Side-chain changes in a nanobody against an Acinetobacter hydrolase

The target was ADP-ribosyl-(dinitrogen reductase) hydrolase from Acinetobacter.

Target sequence: MTCDEPDLEFHFSTQILQKLDEKHGVTIEEVYEAFDNSDGRTLIDTREKHKSNPPTEWFISQTRKGRSLKICYVFDPDTNTIFVKTAYEPNQEEVRIFNKYA

Starting nanobody, numbered sequentially along the chain: QVQLQESGGGLVQPGGSLRLSCAASGFTFKYYGMYWVRQAPEKGLEWVSTIRAIRNRTYYKDSVKGRFTVSRDNAKNTLYLQMNSLKPEDAAQYYCARLAELGDSGEVHEYRGQGTQVTVSS

Structure prediction before any mutation:
């Protein structure tokens, strides 16, 4: 049992798991791979500020097989938990914005 | 509003060390990832290191790995960069930055301080 800090956790709600599987065809393993391959740069999404506190962050990364994924999540530092909000293949404009500004 | 103030720059010999600090205010510091960028004369901005709100997740440009350590103190709203084994190519104006925001109209808002100068001379 960790005495000072909780271990890092990933949380996928039932609704999110269903969306990733049925709508986007993305597995949780692919999400983990995208996080592991990331260089840590993200953008904050403020388009719906009052719905996300802590703020929603997103990034684009690749799975082991080279699939590009955009991952949206919220991190709660008090519980050391990543709440995954969605994951899908990004469009060209999203890739451009991430590469230019992140 | 968001304010970032860097300090700790200076002149050092090759192989020397410096510790940069960045005091943050105007936002809930612990919720946001932070990063360091630098700009040498006649060069663009160069990413150096990121520390996410996730406390143990740090990331480094390859050329500084093993030499630079980014850290943060959420209680003091302060970001740090410990720079060891400094080389002439590390000389630059170093900027503290908070993660950029994507606004409603697709605009991107960037937040950087005024910078602190690091000079490495033999």
């Amino acid at each position: 049992m960790t005495c000072d800090e909780p271990d890092l956790e990933f949380h996928f709600s039932t609704q999110i798991l269903q969306k990733l599987d049925e709508k986007h065809g993305v597995t949780i393993e692919e999400v983990y791979e995208a996080f592991d391959n990331s260089d840590g740069r993200t953008l904050i999404d403020t388009r719906e500020k009052h719905k996300s506190n802590p703020p929603t962050e997103w990034f684009i990364s690749q799975t082991r097989k080279g699939r590009s994924l955009k991952i949206c999540y919220v991190f709660d530092p008090d519980t050391n938990t990543i709440f995954v909000k969605t994951a899908y293949e990004p469009n060209q404009e999203e890739v451009r914005i991430f590469n230019k500004y992140a | 509003q968001v304010q970032l103030q860097e300090s700790g720059g200076g002149l050092v010999q090759p192989g020397g060390s410096l510790r940069l600090s960045c005091a943050a205010s105007g936002f809930t510091f612990k919720y946001y990832g932070m990063y360091w960028v630098r700009q040498a004369p006649e060069k663009g901005l160069e990413w150096v290191s990121t520390i996410r709100a996730i406390r143990n997740r740090t990331y480094y440009k390859d050329s500084v790995k093993g030499r630079f350590t980014v850290s943060r103190d959420n209680a003091k709203n302060t970001l740090y960069l410990q720079m060891n084994s400094l080389k002439p190519e590390d000389a630059a104006q170093y900027y503290c930055a908070r993660l950029a925001e994507l606004g409603d109209s697709g605009e991107v808002h960037e937040y950087r301080g005024q910078g602190t100068q690091v000079t490495v001379s033999s």

All structures and binding changes described here were computed by a model that predicted and rated each variant's interface, and none was measured.

The first mutant was G103S, at a glycine in the binder's CDR3 that only grazed target residues T46 and R47. The change was predicted to be neutral, so the starting design remained the incumbent, the best design so far and the basis for the next mutant. Serine made the same faint contacts, which suggested that there was room for a small side chain but little for it to do.

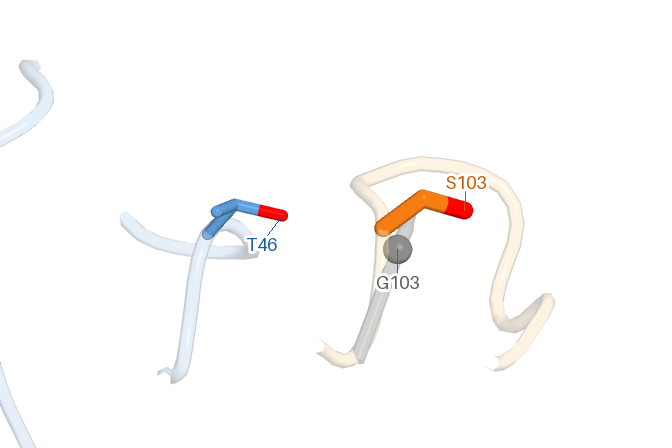
G103S is shown near target T46, with the old side chain in gray, the new one in orange and the target in blue. In every panel, a dashed line is a polar contact in that particular model; the text counts only contacts that most of the models share.

L99W replaced a CDR3 leucine that rested against target T42 and I44. This mutant was a poorer predicted binder, and leucine stayed. The model could not place the complex reliably, leaving the new contacts unknown. One possibility is that the rigid indole of tryptophan needed more room than the leucine site offered.

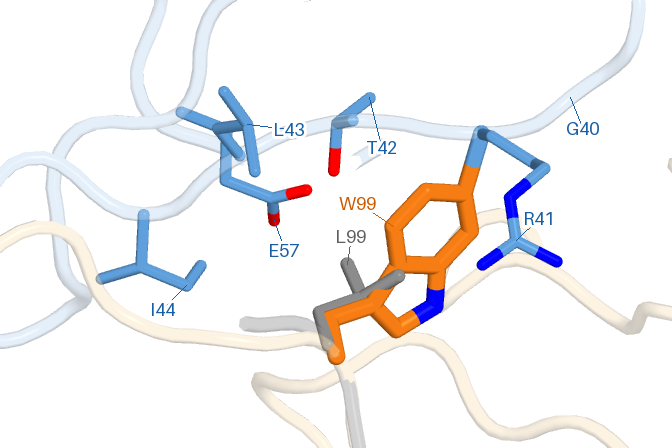
L99W is shown with target residues including T42, I44 and E57.

In CDR2, R52E reversed the charge of an arginine that lay against target G40 and formed a hydrogen bond with target Y73. Predicted binding was about the same, and the change was not kept. Glutamate lost the hydrogen bond and only brushed G40. Since this cost nothing evident, the arginine's contacts had probably been worth little on balance.

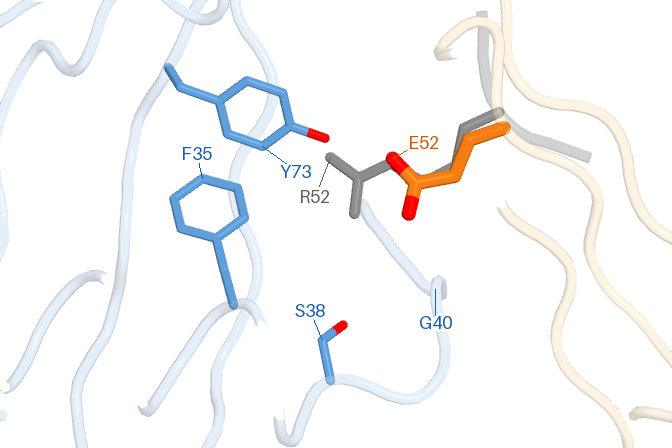
R52E is shown with target F35, S38, G40 and Y73.

R52M exchanged the same arginine, with its contacts to target G40 and Y73, for methionine. The result was a far better predicted binder, which became the incumbent. Methionine kept the contact with G40 without the hydrogen bond to Y73, while binder R55 gained a hydrogen bond to the backbone of target P77. A flexible, uncharged side chain may have suited this site because it could cover the glycine without the cost of drawing a charge out of water. The adjustment at R55 may also have contributed.

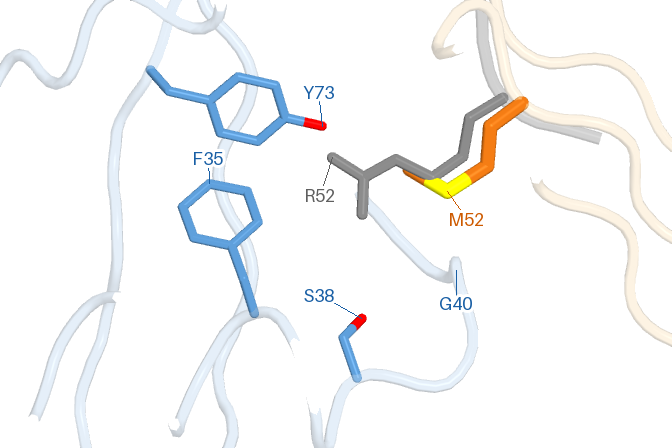
R52M is shown with target F35, S38, G40 and Y73.

M52Y then put an aromatic ring in place of the methionine that touched target G40. It was predicted to be strongly deleterious, and M52 was retained. Tyrosine contacted target G40 and R41 and hydrogen-bonded to the backbone of both, but binder R55 lost its bond to target P77 and its contact with target N80. The bulky ring may have shifted the way CDR2 sat on the target. New hydrogen bonds at a changed residue have to be weighed against losses elsewhere.

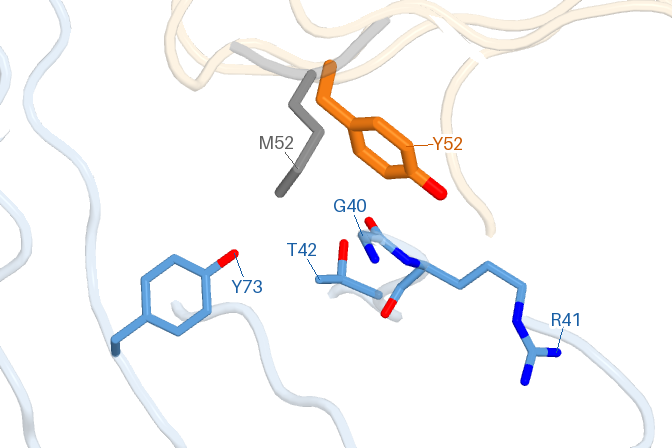
M52Y is shown beside target G40, R41, T42 and Y73.

In CDR1, Y32W changed a tyrosine that lay against target I44 and P55. The change was expected to hurt badly and was dropped. No dependable arrangement of the two proteins emerged, so contacts could not explain the loss. Both residues are aromatic, but tryptophan is wider and lacks the hydroxyl, and either difference could have mattered.

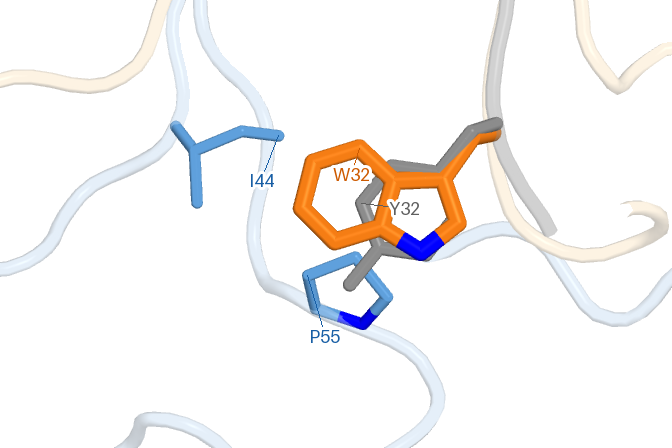
Y32W is shown with target I44 and P55.

R55N shortened a CDR2 arginine that, in the incumbent, touched target P6 and N80 and hydrogen-bonded to the backbone of target P77. This mutant was neither a better nor a poorer predicted binder, and arginine stayed. Asparagine formed a hydrogen bond with N80. Elsewhere, binder I54 gained contact with target Y73, and binder E110 with target Y101. One set of interactions apparently made up for the other, so the bond to P77 did not look indispensable.

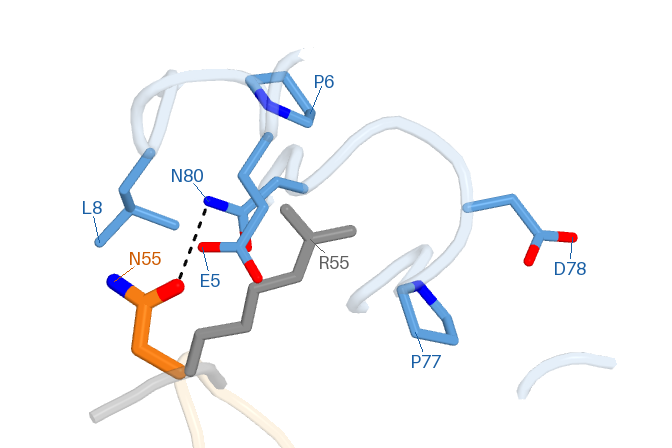
R55N is shown among target residues including P6, P77 and N80.

Y31L altered a CDR1 tyrosine that spanned target N53, P54, P55 and P77. It was predicted to be deleterious and was set aside. Leucine still reached the prolines but no longer met N53. Aromatic rings often stack well against proline, so the loss may have reflected both the shorter reach of leucine and its lack of a flat face.

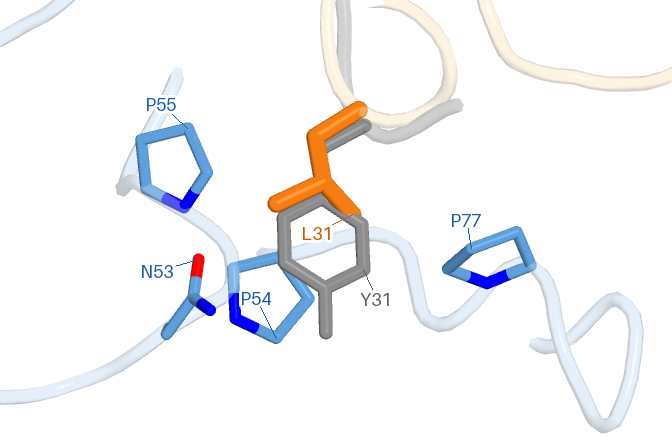
Y31L is shown with target N53, P54, P55 and P77.

L102V changed a CDR3 leucine that touched target R47 and I97, while its main chain hydrogen-bonded to the main chain of target I44 and T46. The change was predicted to be beneficial, and it joined R52M in the incumbent. Valine preserved the hydrogen bonds and the I97 contact, and it met target L43 and W58 in place of R47. Binder E110 also gained contact with target Y101. The likely advantage was a closer fit to a hydrophobic patch. Valine, which branches at its beta carbon, also favors the extended backbone used in this kind of strand-like pairing.

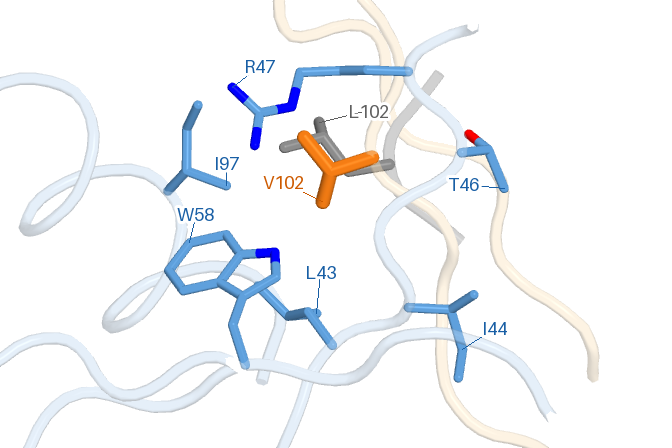
L102V is shown with target L43, I44, T46, R47, W58 and I97.

Y59N replaced a CDR2 tyrosine that leaned on target D39 and G40. It was expected neither to help nor to hurt, and the incumbent was unchanged. Asparagine kept the contact with D39 and gave up the one with G40, suggesting that the ring added little at this position.

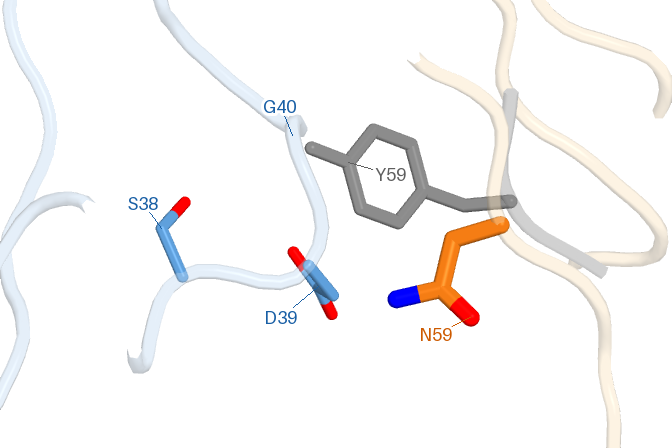
Y59N is shown next to target S38, D39 and G40.

A100G removed the methyl group from a CDR3 alanine whose backbone hydrogen-bonded to that of target I44. The mutant was a much poorer predicted binder, so alanine was kept. Glycine made the same hydrogen bond, and the contacts therefore did not account for the result. Because glycine allows many more backbone conformations, it may have made this segment more costly to hold in its paired shape.

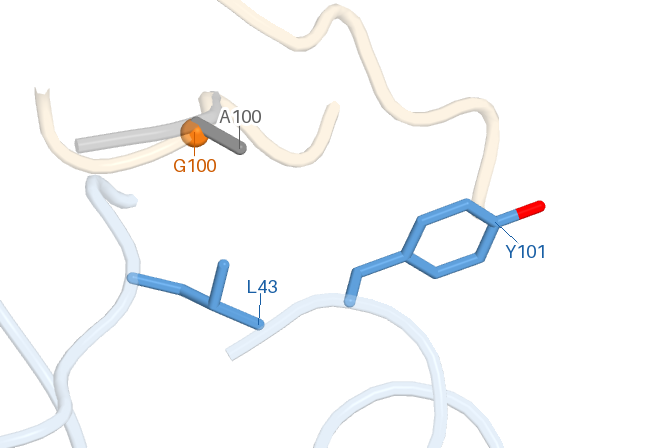
A100G is shown with target L43 and Y101.

Y59K returned to the binder tyrosine beside target D39 and G40, this time adding a positive charge. The prediction was for poorer binding, and tyrosine remained. Lysine touched D39 and hydrogen-bonded to the backbone of target S38. Binder T50 gained contact with target G40, while binder R55 gained contact with target P6 but lost a salt bridge it had made with target E5 in the incumbent. As asparagine had been tolerated, removal of the ring was an unlikely cause, and the charge or length of lysine, with the accompanying rearrangement, was more plausible. Placing a lysine beside an aspartate did not in itself produce a salt bridge.

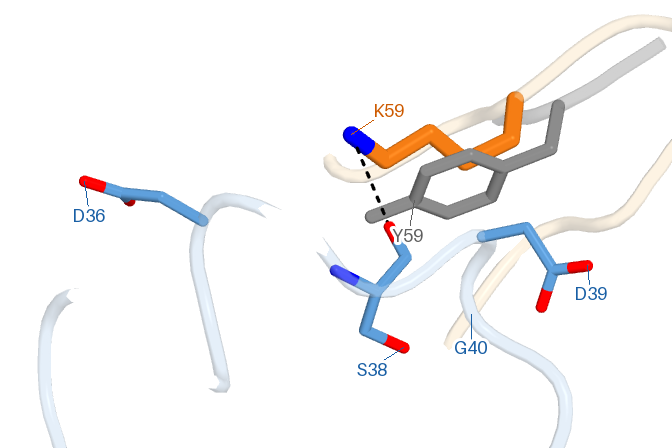
Y59K is shown with target D36, S38, D39 and G40.

I54L swapped one isomer for another at a CDR2 position nestled against target L8, F75 and I82. This change was expected to hurt and was not carried forward. Leucine touched the same residues, so no lost partner explained the difference. Moving the branch point may have worsened the fit to this hydrophobic cluster or altered the preferred shape of the loop.

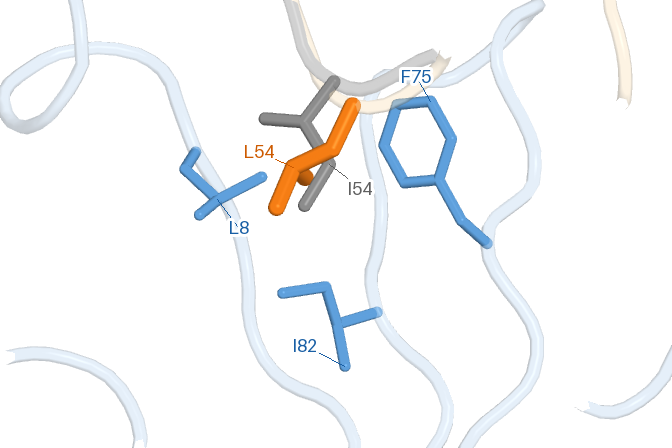
I54L is shown against target L8, F75 and I82.

V102K put lysine in place of the binder valine that contacted target L43, W58 and I97 and paired with the backbone of target I44 and T46. Predicted binding fell sharply, and valine stayed. The modelled complex was too uncertain for its contacts to be read. A long, charged side chain was probably a poor match for a nonpolar site that had accommodated leucine and valine.

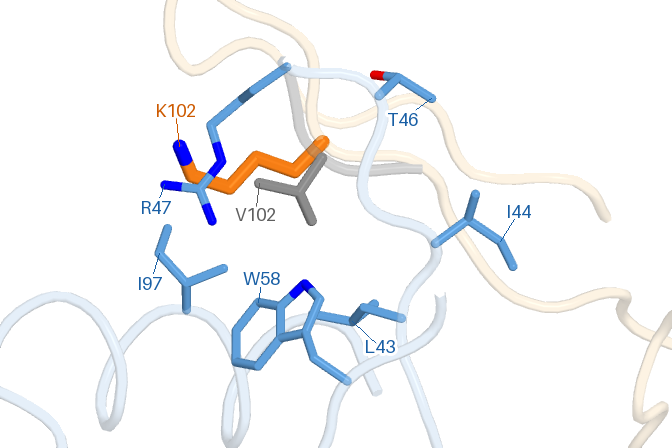
V102K is shown with target residues including L43, W58 and I97.

Farther along CDR3, V108F enlarged a valine that sat against target Y101. It gave a far poorer predicted binder and was discarded. Phenylalanine still touched Y101, and binder T50 gained contact with target G40. However, binder V102 lost contact with target W58, as did binder E110 with target Y101. The larger ring may have pushed CDR3 out of position, keeping its own contact at its neighbors' expense.

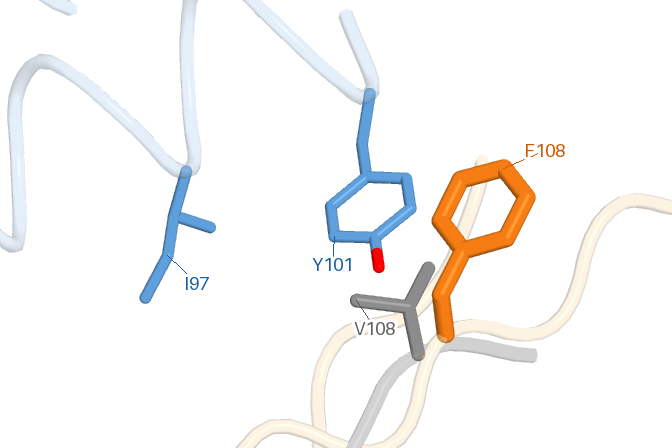
V108F is shown with target I97 and Y101.

V102D introduced a negative charge at the binder valine that faced target L43, W58 and I97. The change was predicted to be highly deleterious, and the incumbent stood. The model found no trustworthy binding geometry. With a short acidic residue and a long basic one both faring badly, the simplest inference was that this site disfavored buried charge of either sign.

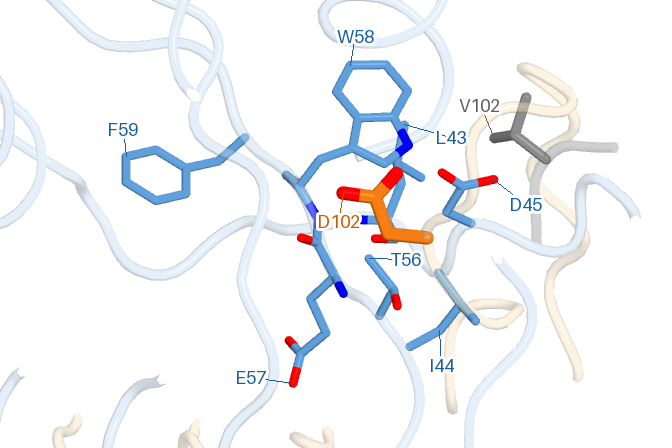
V102D is laid onto the incumbent's pose, with target residues including L43, I44, D45 and W58.

G106S added a side chain to a CDR3 glycine that made only glancing contact with target I97. It was expected to hurt greatly, and glycine was retained. The mutant could not be positioned with confidence, so the cause remained open. The loop may have needed a backbone turn that glycine adopts easily, or it may have had no room for a side chain there.

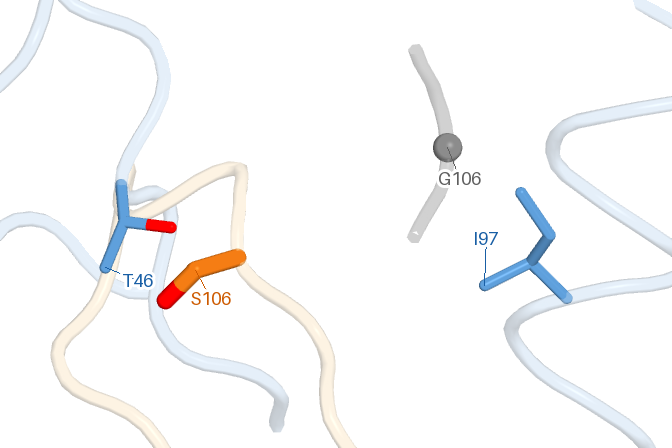
G106S is laid onto the incumbent's pose, with target T46 and I97.

The best design overall was R52M/L102V. It was a far better predicted binder than the starting nanobody, and its interface was modelled with moderate confidence.

Final sequence: QVQLQESGGGLVQPGGSLRLSCAASGFTFKYYGMYWVRQAPEKGLEWVSTIMAIRNRTYYKDSVKGRFTVSRDNAKNTLYLQMNSLKPEDAAQYYCARLAEVGDSGEVHEYRGQGTQVTVSS

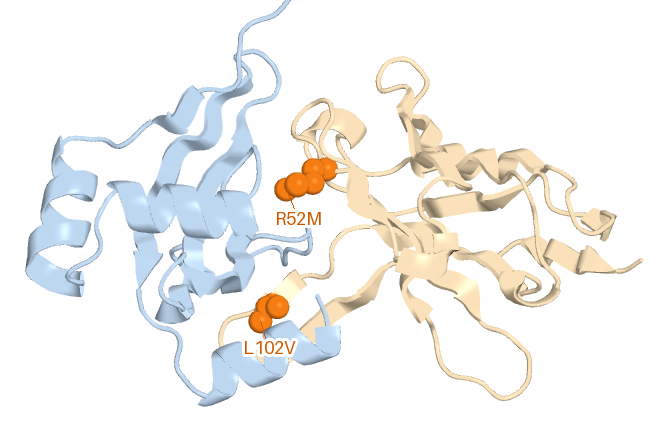
The whole final complex is shown with the target in pale blue, the binder in pale orange and the R52M/L102V side chains as orange spheres.

Taken together, the predictions favored a binder whose CDR3 paired its backbone with target I44 and T46 through positions 100 and 102. Binder position 102 did best with a compact hydrophobic side chain, valine, directed at target L43, W58 and I97. Around it, the binder fared better with leucine than tryptophan at 99, alanine than glycine at 100, glycine than serine at 106, and valine than phenylalanine at 108. In CDR2, the predictions favored flexible, uncharged methionine at 52 over target G40, and isoleucine at 54 against target L8, F75 and I82. In CDR1, they favored tyrosines at 31 and 32 along the proline-rich surface around target P55.

Binder positions 55, 59 and 103 were more forgiving, each accepting a small polar residue without predicted gain or loss. The changes to avoid, according to the predictions, were charge at 102, lysine at 59, leucine at 31 or 54, larger aromatic side chains at 32, 52, 99 or 108, and adding a glycine at 100 or removing the one at 106. In these models, the target rewarded modest nonpolar side chains that fitted its surface and left the surrounding contacts intact.